# Antibody Fv design against the propanediol utilization transcriptional activator

The target is the propanediol utilization transcriptional activator of Enterobacteriaceae, possibly a single domain of it.

Target sequence (residues cited without a prefix): MISASTLNSELINKIAQDFAQATSLAVVVVNIHGDEISELFNFTPFCQLMRQHPEHSGRCRMSDRCGGLEASKKDQLCIYRCHAGLTDFSIPLVIAGHLVGFVLCGQVRLSNDVELVDILNVDDRWRTIRRWSRRFAMCRRWTIRGLSLRRIC

Starting Fv (heavy chain H: and light chain L:, each numbered sequentially): VH: EVQLVQSGAEVKKPGSSVKVSCKASGGFSNSDLLSWVRQAPGQGLEWMGGIFINNGEANYAQKFQGRVTITADESTSTAYMELSSLRSEDTAVYYCARINMARSYNDPNPASWGQGTLVTVSS VL: NFMLTQPHSVSESPGKTVTISCTRSSGSIGDFYIYWYQQRPGSAPTTVIYRNDKRLSGVPDRFSGSIDSSSNSASLTISGLKTEDEADYYCQSFEIPPPSMVFGGGTKLTVL

A model of the two together, with the target as the first chain:
């Protein structure tokens, strides 16, 4: 017998994998607390290794949660900049009428000027990390038109 | 649960190459960093390099840059480390080690080691 | 580039408590998670502590990990020492750039 928790995990990973395949962006699904509930797809070595940095990981979790809540308020795609200077996008994941969490994707630099939400303030202690994120993160250029095409219904 | 099973011991001549395998029973996680770590007799652990399963990107310790190649084959759930231009000081036990890099994804064993592969370089 | 420095050896009697230190030479010990590995003679390393203070499944609760920012060090503490705890212990962290692992030099624990 397949348990409900096993089926949900397989479904969530399938959603993340398919979205990553379709967009060629870094993708993860998080719950409403910003905890990862899927595997990481198309993540850069920088973003993967920095999950071993507690303060950075905690600020990434907070940025993901704030970006996801903002997307839920607007009932649309939310574009935001994380504390490492990378642009991310979030889409509410609603299953059977319940907000399960958020589909997060991005880790890119935008080529256009767009309205961005700076979720967390950045100070001098993060400047070195921002330089590293620019060198090791996936550096793809996107337009706002491309971003709007990736919203999941 | 992921178990790492390595290929058997090898005896090599100086100047030759060795390729050690590491199979993940149950498969790799996309979130895994798979590293190769060696230990010379009576010595400590020495990181050689690692590969991010997610995108196949490898990084190497400067000491081994140019001599080591780390790859992974997701279809067989097997990683490889190839060390070229072998010298007697390359005699060591070579371990593969896995760390799940996800910050909160539930993995009951987020850090595991293979059994080791003895490589002896002698003339 | 930083180093993780461990004492070469420590010893203590069965039933007592031992602490093995792991001191970071530059930057903050709190920057990256610390992992602790146990290696019995002739065996592969096994993980005892991951992400500073979390025990791997099956590791006795007498093993604990901690971070001390004032001394810029991590510690592995083993209480109620048993003879089976006699092993080499390694701490490990990460650094960037490039993405890499950093190992301490190892500590030989003798249980007398």
């Amino acid at each position: 017998m397949i348990s409900a928790s096993t089926l949900n995990s397989e479904l969530i990973n399938k959603i993340a994998q398919d979205f990553a395949q379709a967009t060629s962006l870094a993708v993860v699904v998080v719950n409403i607390h910003g905890d990862e509930i899927s595997e990481l797809f198309n993540f850069t070595p920088f973003c993967q290794l920095m999950r071993q940095h507690p303060e950075h990981s905690g600020r990434c979790r907070m940025s993901d949660r704030c970006g996801g809540l903002e997307a839920s308020k607007k009932d649309q795609l939310c574009i935001y900049r994380c504390h490492a200077g990378l642009t991310d996008f979030s889409i509410p994941l609603v299953i059977a009428g319940h907000l399960v969490g958020f589909v997060l994707c991005g880790q890119v630099r935008l080529s256009n000027d767009v309205e961005l939400v700076d979720i967390l303030n950045v100070d001098d202690r993060w400047r070195t990390i921002r330089r590293w994120s620019r060198r090791f993160a996936m550096c793809r250029r996107w337009t706002i038109r491309g971003l709007s095409l990736r919203r999941i219904c | 649960e992921v178990q790492l099973v390595q290929s058997g011991a090898e005896v090599k001549k100086p100047g030759s190459s060795v390729k050690v395998s590491c199979k993940a029973s149950g498969g790799f996680s996309n979130s895994d960093l798979l590293s190769w770590v060696r230990q010379a007799p009576g010595q400590g652990l020495e990181w050689m390099g690692g590969i991010f399963i997610n995108n196949g990107e490898a990084n190497y310790a400067q000491k081994f840059q140019g001599r080591v190649t780390i790859t992974a084959d997701e279809s067989t759930s097997t990683a490889y480390m190839e060390l070229s231009s072998l010298r007697s000081e390359d005699t060591a036990v070579y371990y593969c080690a896995r760390i799940n890099m996800a910050r909160s994804y539930n993995d009951p064993n987020p850090a595991s080691w293979g059994q080791g592969t003895l490589v002896t370089v002698s003339s | 580039n930083f180093m993780l420095t461990q004492p070469h050896s420590v010893s203590e009697s069965p039933g007592k408590t031992v602490t093995i230190s792991c001191t970071r030479s530059s930057g903050s010990i709190g920057d990256f998670y610390i992992y602790w590995y146990q290696q019995r003679p002739g065996s592969a390393p096994t993980t005892v502590i991951y992400r500073n203070d979390k025990r791997l499944s099956g590791v006795p609760d007498r093993f604990s990990g901690s971070i001390d920012s004032s001394s810029n060090s991590a510690s592995l503490t083993i209480s109620g020492l048993k003879t089976e705890d006699e092993a080499d212990y390694y701490c490990q962290s990460f650094e960037i750039p490039p993405p890499s692992m950093v190992f301490g030099g190892g500590t030989k624990l003798t249980v007398l």

Every structure and binding effect described here is computed, not measured.

## 1. L:G30P and L:P97V

The predicted effect of L:G30P with L:P97V is favorable for binding. In CDR-L1, the glycine only grazes P54, whereas proline rests against the rings of H53 and W132. In CDR-L3, valine keeps the old proline's contact with F136 but gives up W132. Elsewhere, H:S31 loses its hydrogen bond to the L40 backbone and H:N54 leaves Q48.

Proline at L:30 may help by adding nonpolar surface and stiffening its loop, but neither mutation is tested alone. The double mutant becomes the parent.

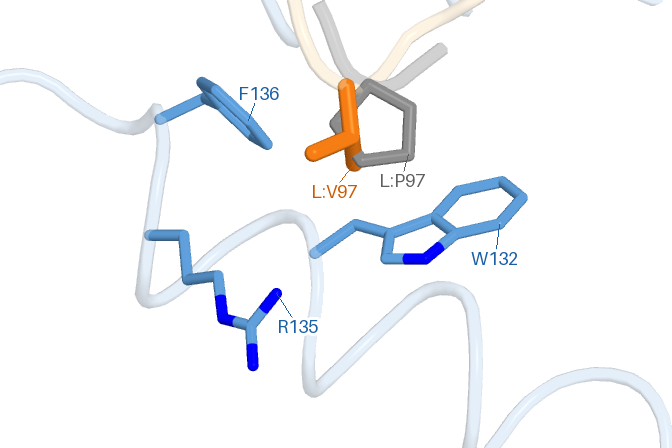
L:P97V beside W132, R135 and F136, with the old side chain in gray, the new one in orange and target residues in blue. Dashes in these pictures mark polar contacts in a single prediction; the text follows the consensus of the predictions, so the two can differ.

## 2. H:R103T

After H:R103T, predicted binding to the target is reduced. The CDR-H3 arginine forms salt bridges with E36 and D64, hydrogen bonds to the G34 backbone and lies along R51, C60 and R61. Threonine retains only the main-chain hydrogen bond to E36 and contact with R51. The arginine's reach and charge pairing appear to outweigh any repulsion from nearby R51. The parent is kept.

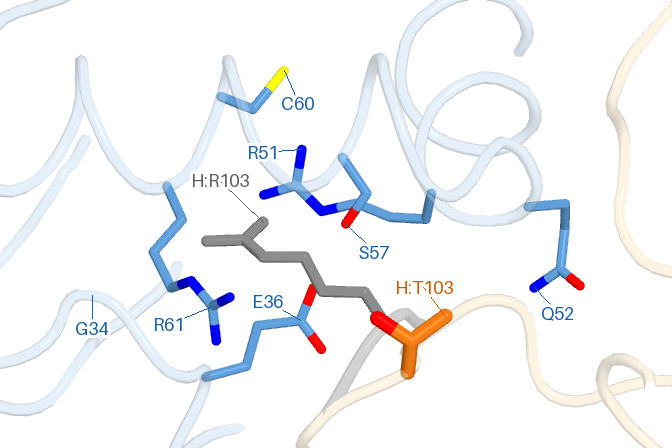
H:R103T among G34, E36, R51, C60 and R61.

## 3. L:F32G

For the L:F32G mutant, binding is expected to deteriorate. This CDR-L1 phenylalanine sits against M50, Q52, H53 and W132, while glycine merely skims Q52, H53 and P54. Removing the ring probably leaves a gap that gains elsewhere, including contact between L:I96 and H53, cannot offset. L:F32 stays.

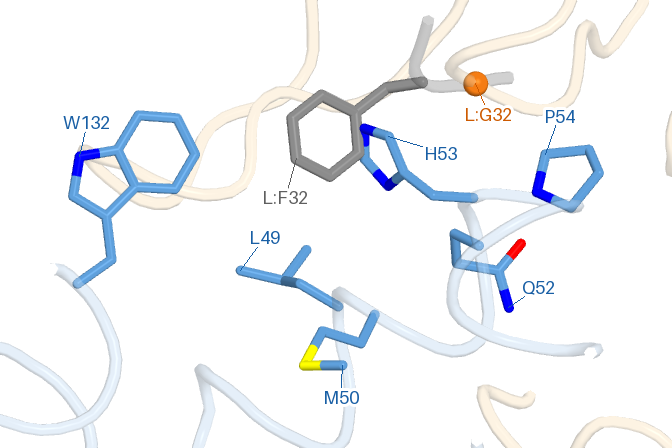
L:F32G with M50, Q52, H53 and W132.

## 4. H:A58T and L:V97D

With H:A58T and L:V97D on the binder, modelled binding is up relative to the parent. Position H:58 in CDR-H2 has no consistent target contact as either residue. At L:97, aspartate trades valine's nonpolar contact with F136 for a salt bridge to R134. The neighboring R135 gains a salt bridge with H:E57 and contact with L:P99, while some light-chain contacts with F46, L49 and M50 drop away.

Charge pairing with this basic patch is a plausible explanation, although a contribution from H:A58T cannot be excluded. Both mutations are carried forward.

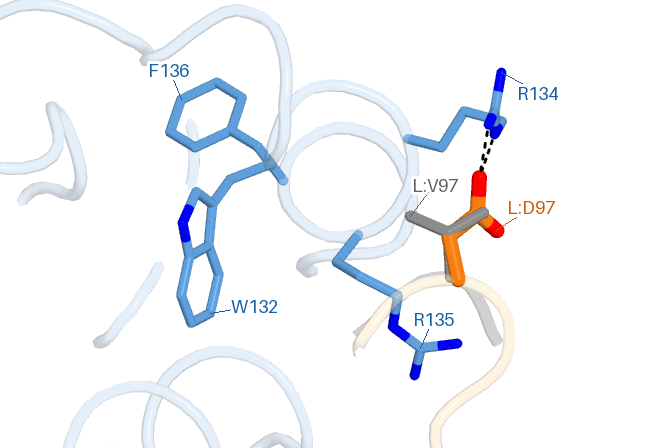
L:V97D next to W132, R134, R135 and F136.

## 5. H:N54S

H:N54S is predicted to stabilize the complex with the target. The CDR-H2 asparagine already hydrogen bonds to the backbone of L40, N42 and F43. Serine keeps those bonds and adds one between its own main chain and that of N42. Alongside it, H:N55 settles against N42 and F43, and H:S31 regains its bond to the L40 backbone.

The shorter side chain seems to let the two loops approach more closely while still satisfying the target's exposed peptide groups. This mutant is the new parent.

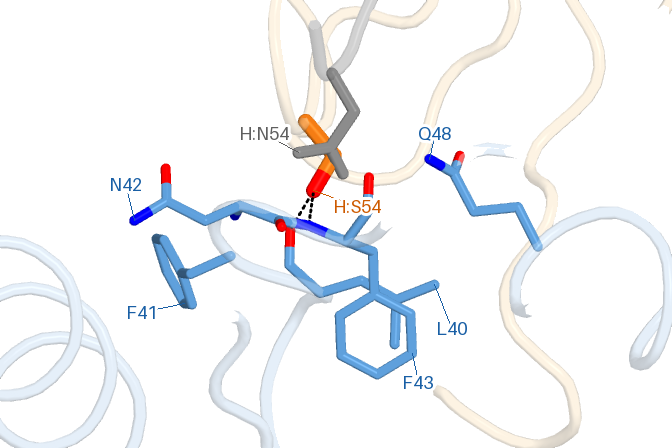
H:N54S against L40, F41, N42 and F43.

## 6. H:S54D

The computed effect of H:S54D is strongly unfavorable for binding. Aspartate still bonds to the backbone of N42 and F43, but loses the bond to L40 and the main-chain pairing with N42. H:N55 also comes away from N42 and F43. A larger, charged side chain that cannot donate a hydrogen bond is probably a poor match for closely held backbone carbonyls. The parent keeps H:S54.

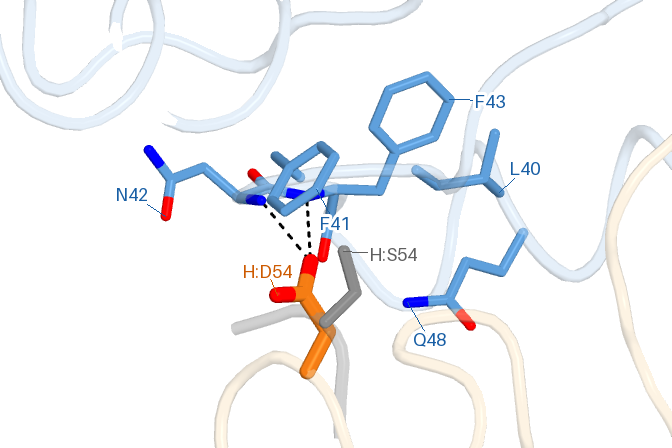
H:S54D beside the target stretch from L40 to F43.

## 7. H:N55K

Binding after H:N55K is predicted to be reduced. Lysine preserves this CDR-H2 position's contacts with N42 and F43 and extends to T44. Over in CDR-H3, however, H:Y105 loses its hydrogen bond to N13 and its contacts with I37 and S38. The longer side chain may alter how the heavy chain sits, so that a local gain costs more elsewhere. The mutation is dropped.

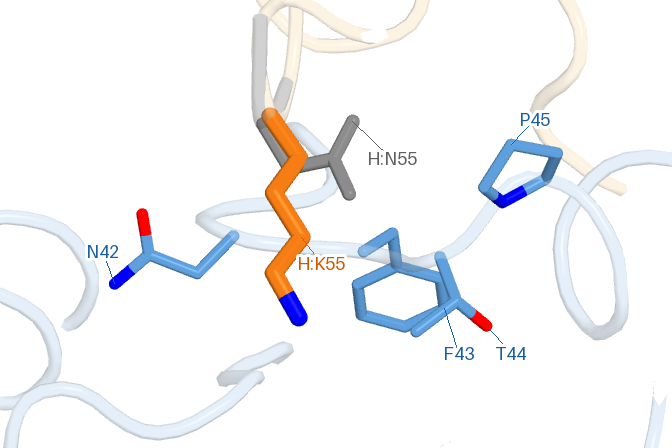
H:N55K with N42, F43, T44 and P45.

## 8. H:S54Y and L:Y35R

For the mutant carrying H:S54Y and L:Y35R, modelled binding deteriorates sharply. Tyrosine at H:54 lies over N42, T44 and P45 and makes none of serine's hydrogen bonds. Arginine at L:35 in CDR-L1 bonds to Q52, as the original tyrosine does. The Fv shifts on the target, with H:N30 moving from E39 and F41 to N42.

A ring too bulky for the serine's site could explain the shift, but the two mutations are not separated. Neither is kept.

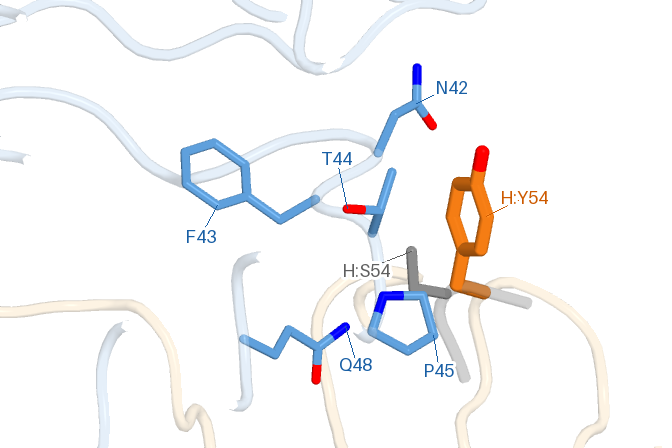
H:S54Y near N42, T44 and P45, with the old binder superimposed on the new pose.

## 9. H:R103W and L:Y33H

H:R103W and L:Y33H together bring predicted binding down from the parent's level. Tryptophan covers the same residues as arginine (E36, R51, S57 and R61) but lacks the salt bridges to E36 and D64 and the bond to G34. In CDR-L1, histidine keeps the main-chain bond to Q52 and contact with P54, but no longer meets H53.

Taken with H:R103T, this suggests that bulk cannot replace charge at H:103, though L:Y33H may share the cost. The parent is unchanged.

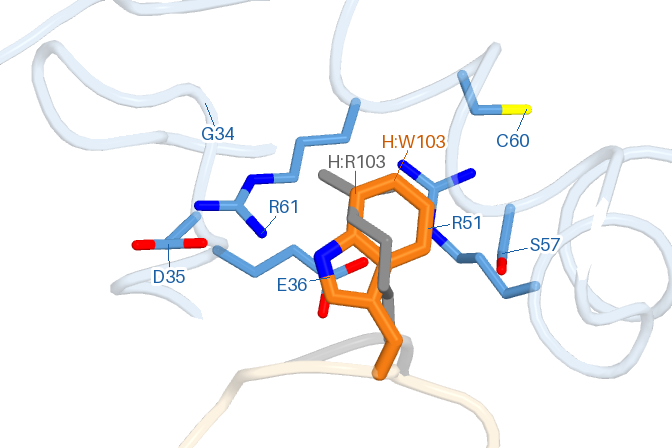
H:R103W among G34, E36, R51, S57 and R61.

## 10. H:N30Y

H:N30Y leaves the computed stability of the complex about the same. Both residues at this CDR-H1 position touch E39 and F41 and bond to E39 through their main chain. Tyrosine exchanges a hydrogen bond to the L40 backbone for one to Q17, apparently an even trade. The parent retains H:N30.

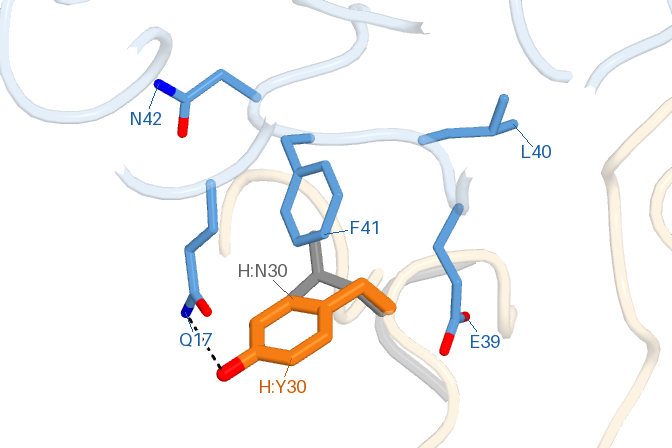
H:N30Y with Q17, E39, L40 and F41.

## 11. L:F94A and L:P99A

The predicted effect of L:F94A with L:P99A is unfavorable for binding. In CDR-L3, L:F94 contacts L49 and Q52, and L:P99 fits against P45, L49 and R135. The alanines keep only glancing contact with L49 and, from L:99, with R135. The pair probably leaves the hydrophobic helix face around L49 poorly covered, though each mutation's share is unknown. Both are discarded.

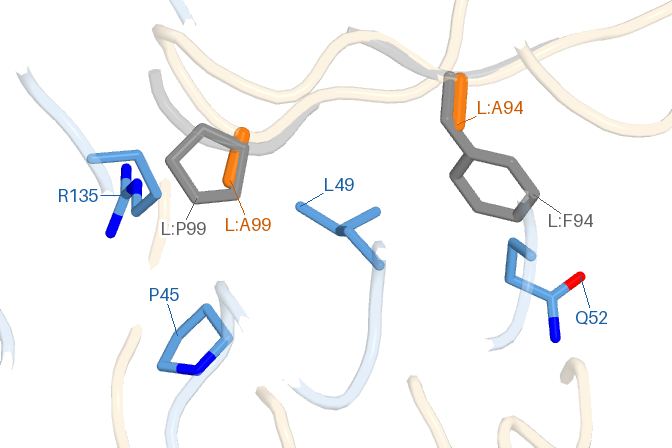
L:F94A and L:P99A facing P45, L49, Q52 and R135.

## 12. H:N55Q and L:D31Y

After H:N55Q and L:D31Y, expected binding is reduced. Glutamine at H:55 holds on to F43 but loses N42. In CDR-L1, where aspartate hardly reaches H53 and P54, tyrosine gains contact with W132 and a main-chain hydrogen bond to H53. Meanwhile L:D97 sits less snugly against R134. The losses may outweigh the gains, but the contacts alone do not settle why. The parent stands.

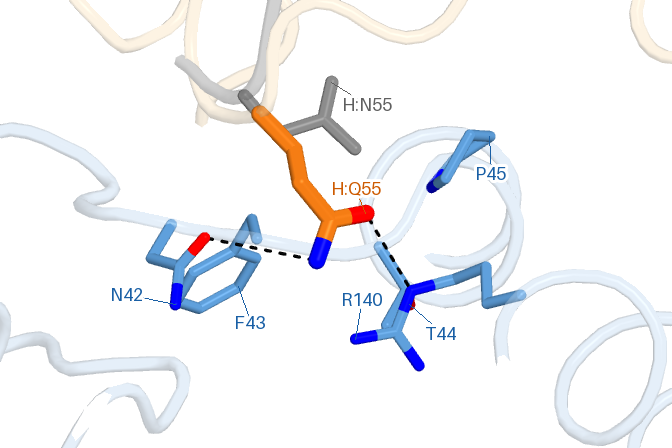
H:N55Q near N42, F43, T44 and P45.

## 13. H:M101T and L:P30Y

For the H:M101T and L:P30Y mutant, binding is predicted to deteriorate. The CDR-H3 methionine spans Q48, L49 and Q52. Threonine adds a hydrogen bond to Q48 and keeps the main-chain bond to Q52, but no longer covers L49 or Q52. Tyrosine at L:30 gives up proline's close fit with H53 and W132, and L:F32 also loses H53.

Both sites shed close packing, so either could be responsible, and a new contact between H:F52 and L49 apparently does not compensate. Neither mutation is retained.

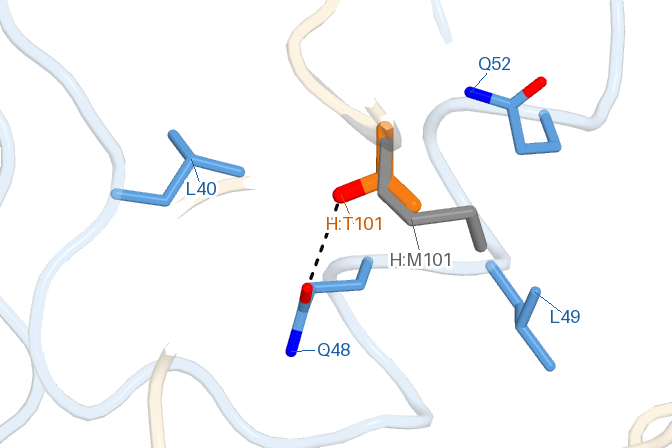
H:M101T beside L40, Q48, L49 and Q52.

## 14. H:N55F and L:R51Y

With H:N55F and L:R51Y, computed binding falls far below the parent's. Phenylalanine lies against T44 and P45 instead of N42 and F43. Both H:S31 and H:S54 lose their hydrogen bonds to the L40 backbone, and H:N30 loosens against E39. Position L:51 in CDR-L2 only brushes Q52 before and after, so the visible disruption is on the heavy-chain side. The parent is kept.

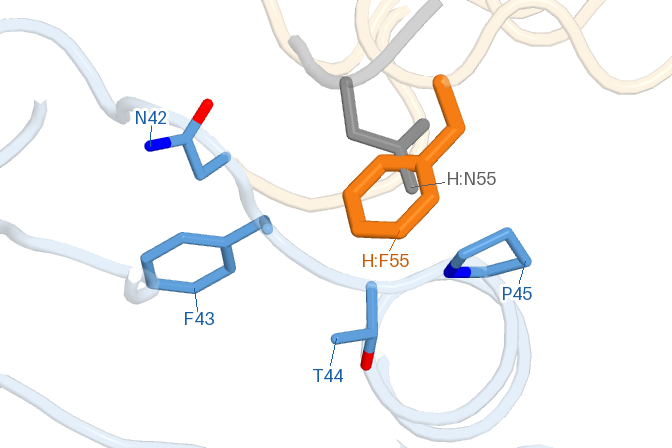
H:N55F along the target stretch from N42 to P45.

## 15. H:N30H and H:S54N

H:N30H with H:S54N is predicted to destabilize the complex. Histidine at H:30 gains a hydrogen bond to E39 and loses the one to the L40 backbone. Asparagine at H:54 bonds to Q48 and the F43 backbone but forfeits serine's bonds to L40 and N42, and H:N55 leaves F43. The result agrees with the preference for serine in mutant 5, while the histidine's own effect is unresolved. Both mutations are dropped.

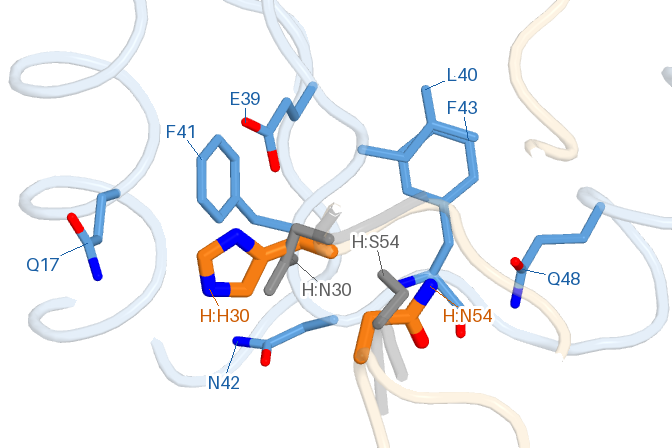
H:S54N and H:N30H with E39, L40, N42, F43 and Q48.

## 16. H:S31N and H:N55L

The modelled effect of H:S31N with H:N55L is strongly unfavorable for binding. In CDR-H1, asparagine keeps serine's hydrogen bond to the L40 backbone but leans on E39 instead of L40. Leucine at H:55 keeps N42 and F43 and adds T44. H:Y105 loses contact with E39 and, as with H:N55K, its bond to N13.

Enlarging two residues along the same target loop may crowd it, although these modest contact changes do not fully explain so large a drop. The parent remains.

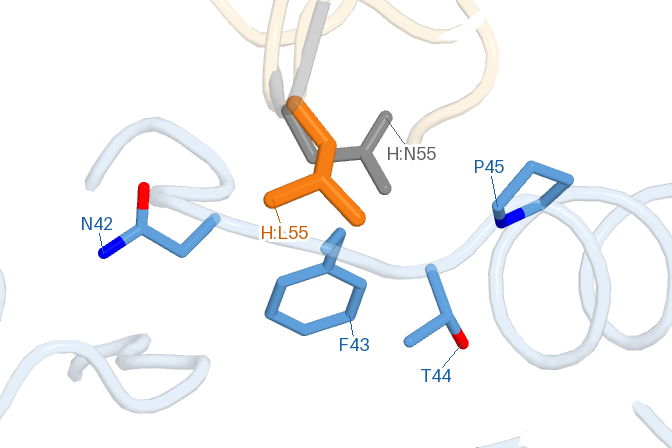
H:N55L next to N42, F43, T44 and P45.

## 17. H:N55F and L:R51Q

After H:N55F and L:R51Q, predicted binding is greatly reduced. Phenylalanine again moves to T44 and P45, while glutamine at L:51, like arginine, scarcely meets Q52. H:S31 and H:S54 lose their bonds to L40, and H:S54 also loses its main-chain pairing with N42.

The resemblance to mutant 14 points to H:N55F disturbing these backbone bonds, but both mutants also remove L:R51, so that loss may contribute. Neither mutation is carried forward.

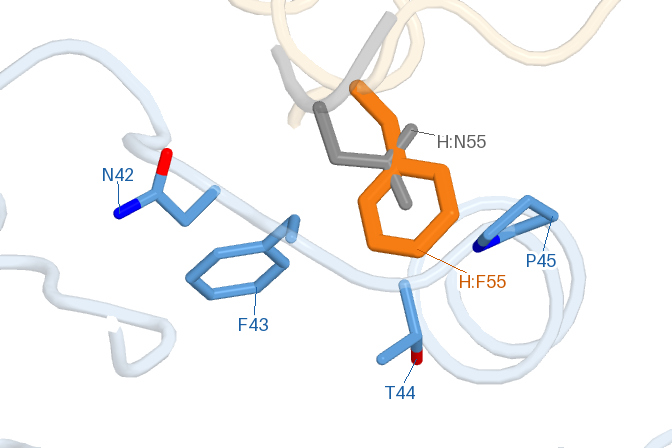
H:N55F beside N42, F43, T44 and P45.

## Final design

The best design is mutant 5, which carries L:G30P, L:P97D (by way of valine), H:A58T and H:N54S. It is predicted to bind far better than the starting Fv, and its interface is modelled with confidence.

Final Fv: VH: EVQLVQSGAEVKKPGSSVKVSCKASGGFSNSDLLSWVRQAPGQGLEWMGGIFISNGETNYAQKFQGRVTITADESTSTAYMELSSLRSEDTAVYYCARINMARSYNDPNPASWGQGTLVTVSS VL: NFMLTQPHSVSESPGKTVTISCTRSSGSIPDFYIYWYQQRPGSAPTTVIYRNDKRLSGVPDRFSGSIDSSSNSASLTISGLKTEDEADYYCQSFEIDPPSMVFGGGTKLTVL

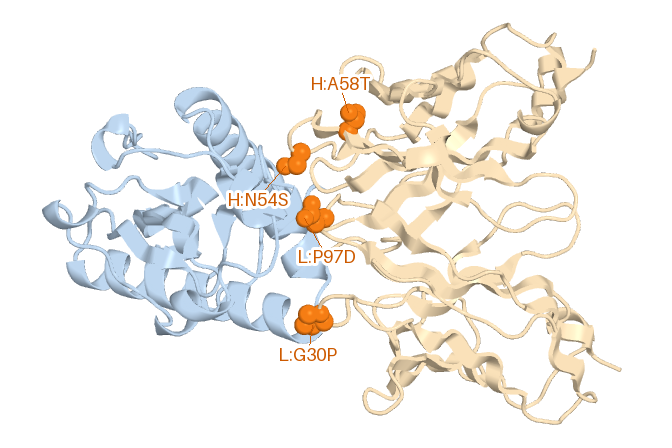
The whole final complex, with the target in pale blue, the binder in pale orange and side chains that differ from the start as orange spheres.

## What this target wants from a binder

Along the loop from E39 to F43, the predictions favor small polar residues that hydrogen bond to the target's backbone or fit closely against it. Serine is preferred at H:54, supported by H:S31 and H:N55. Position H:30 is more tolerant and accepts tyrosine with little change.

At H:103, they favor arginine, which is long enough to pair with both E36 and D64. On the other side of the interface, R134 and R135 appear to suit acidic partners, supplied by L:D97 and H:E57.

The surface formed by L49, Q52, H53 and W132 is best covered in these models by aromatic and nonpolar side chains. The evidence is direct for L:F32 and comes from double mutants for L:P30, L:F94, L:P99 and H:M101.

The predictions argue against shrinking those nonpolar residues, removing the charge at H:103, or placing anything acidic or bulky at H:54. Every mutant with a larger residue at H:55 also fares worse. An added local contact is a poor bargain when the hydrogen bonds around it come apart.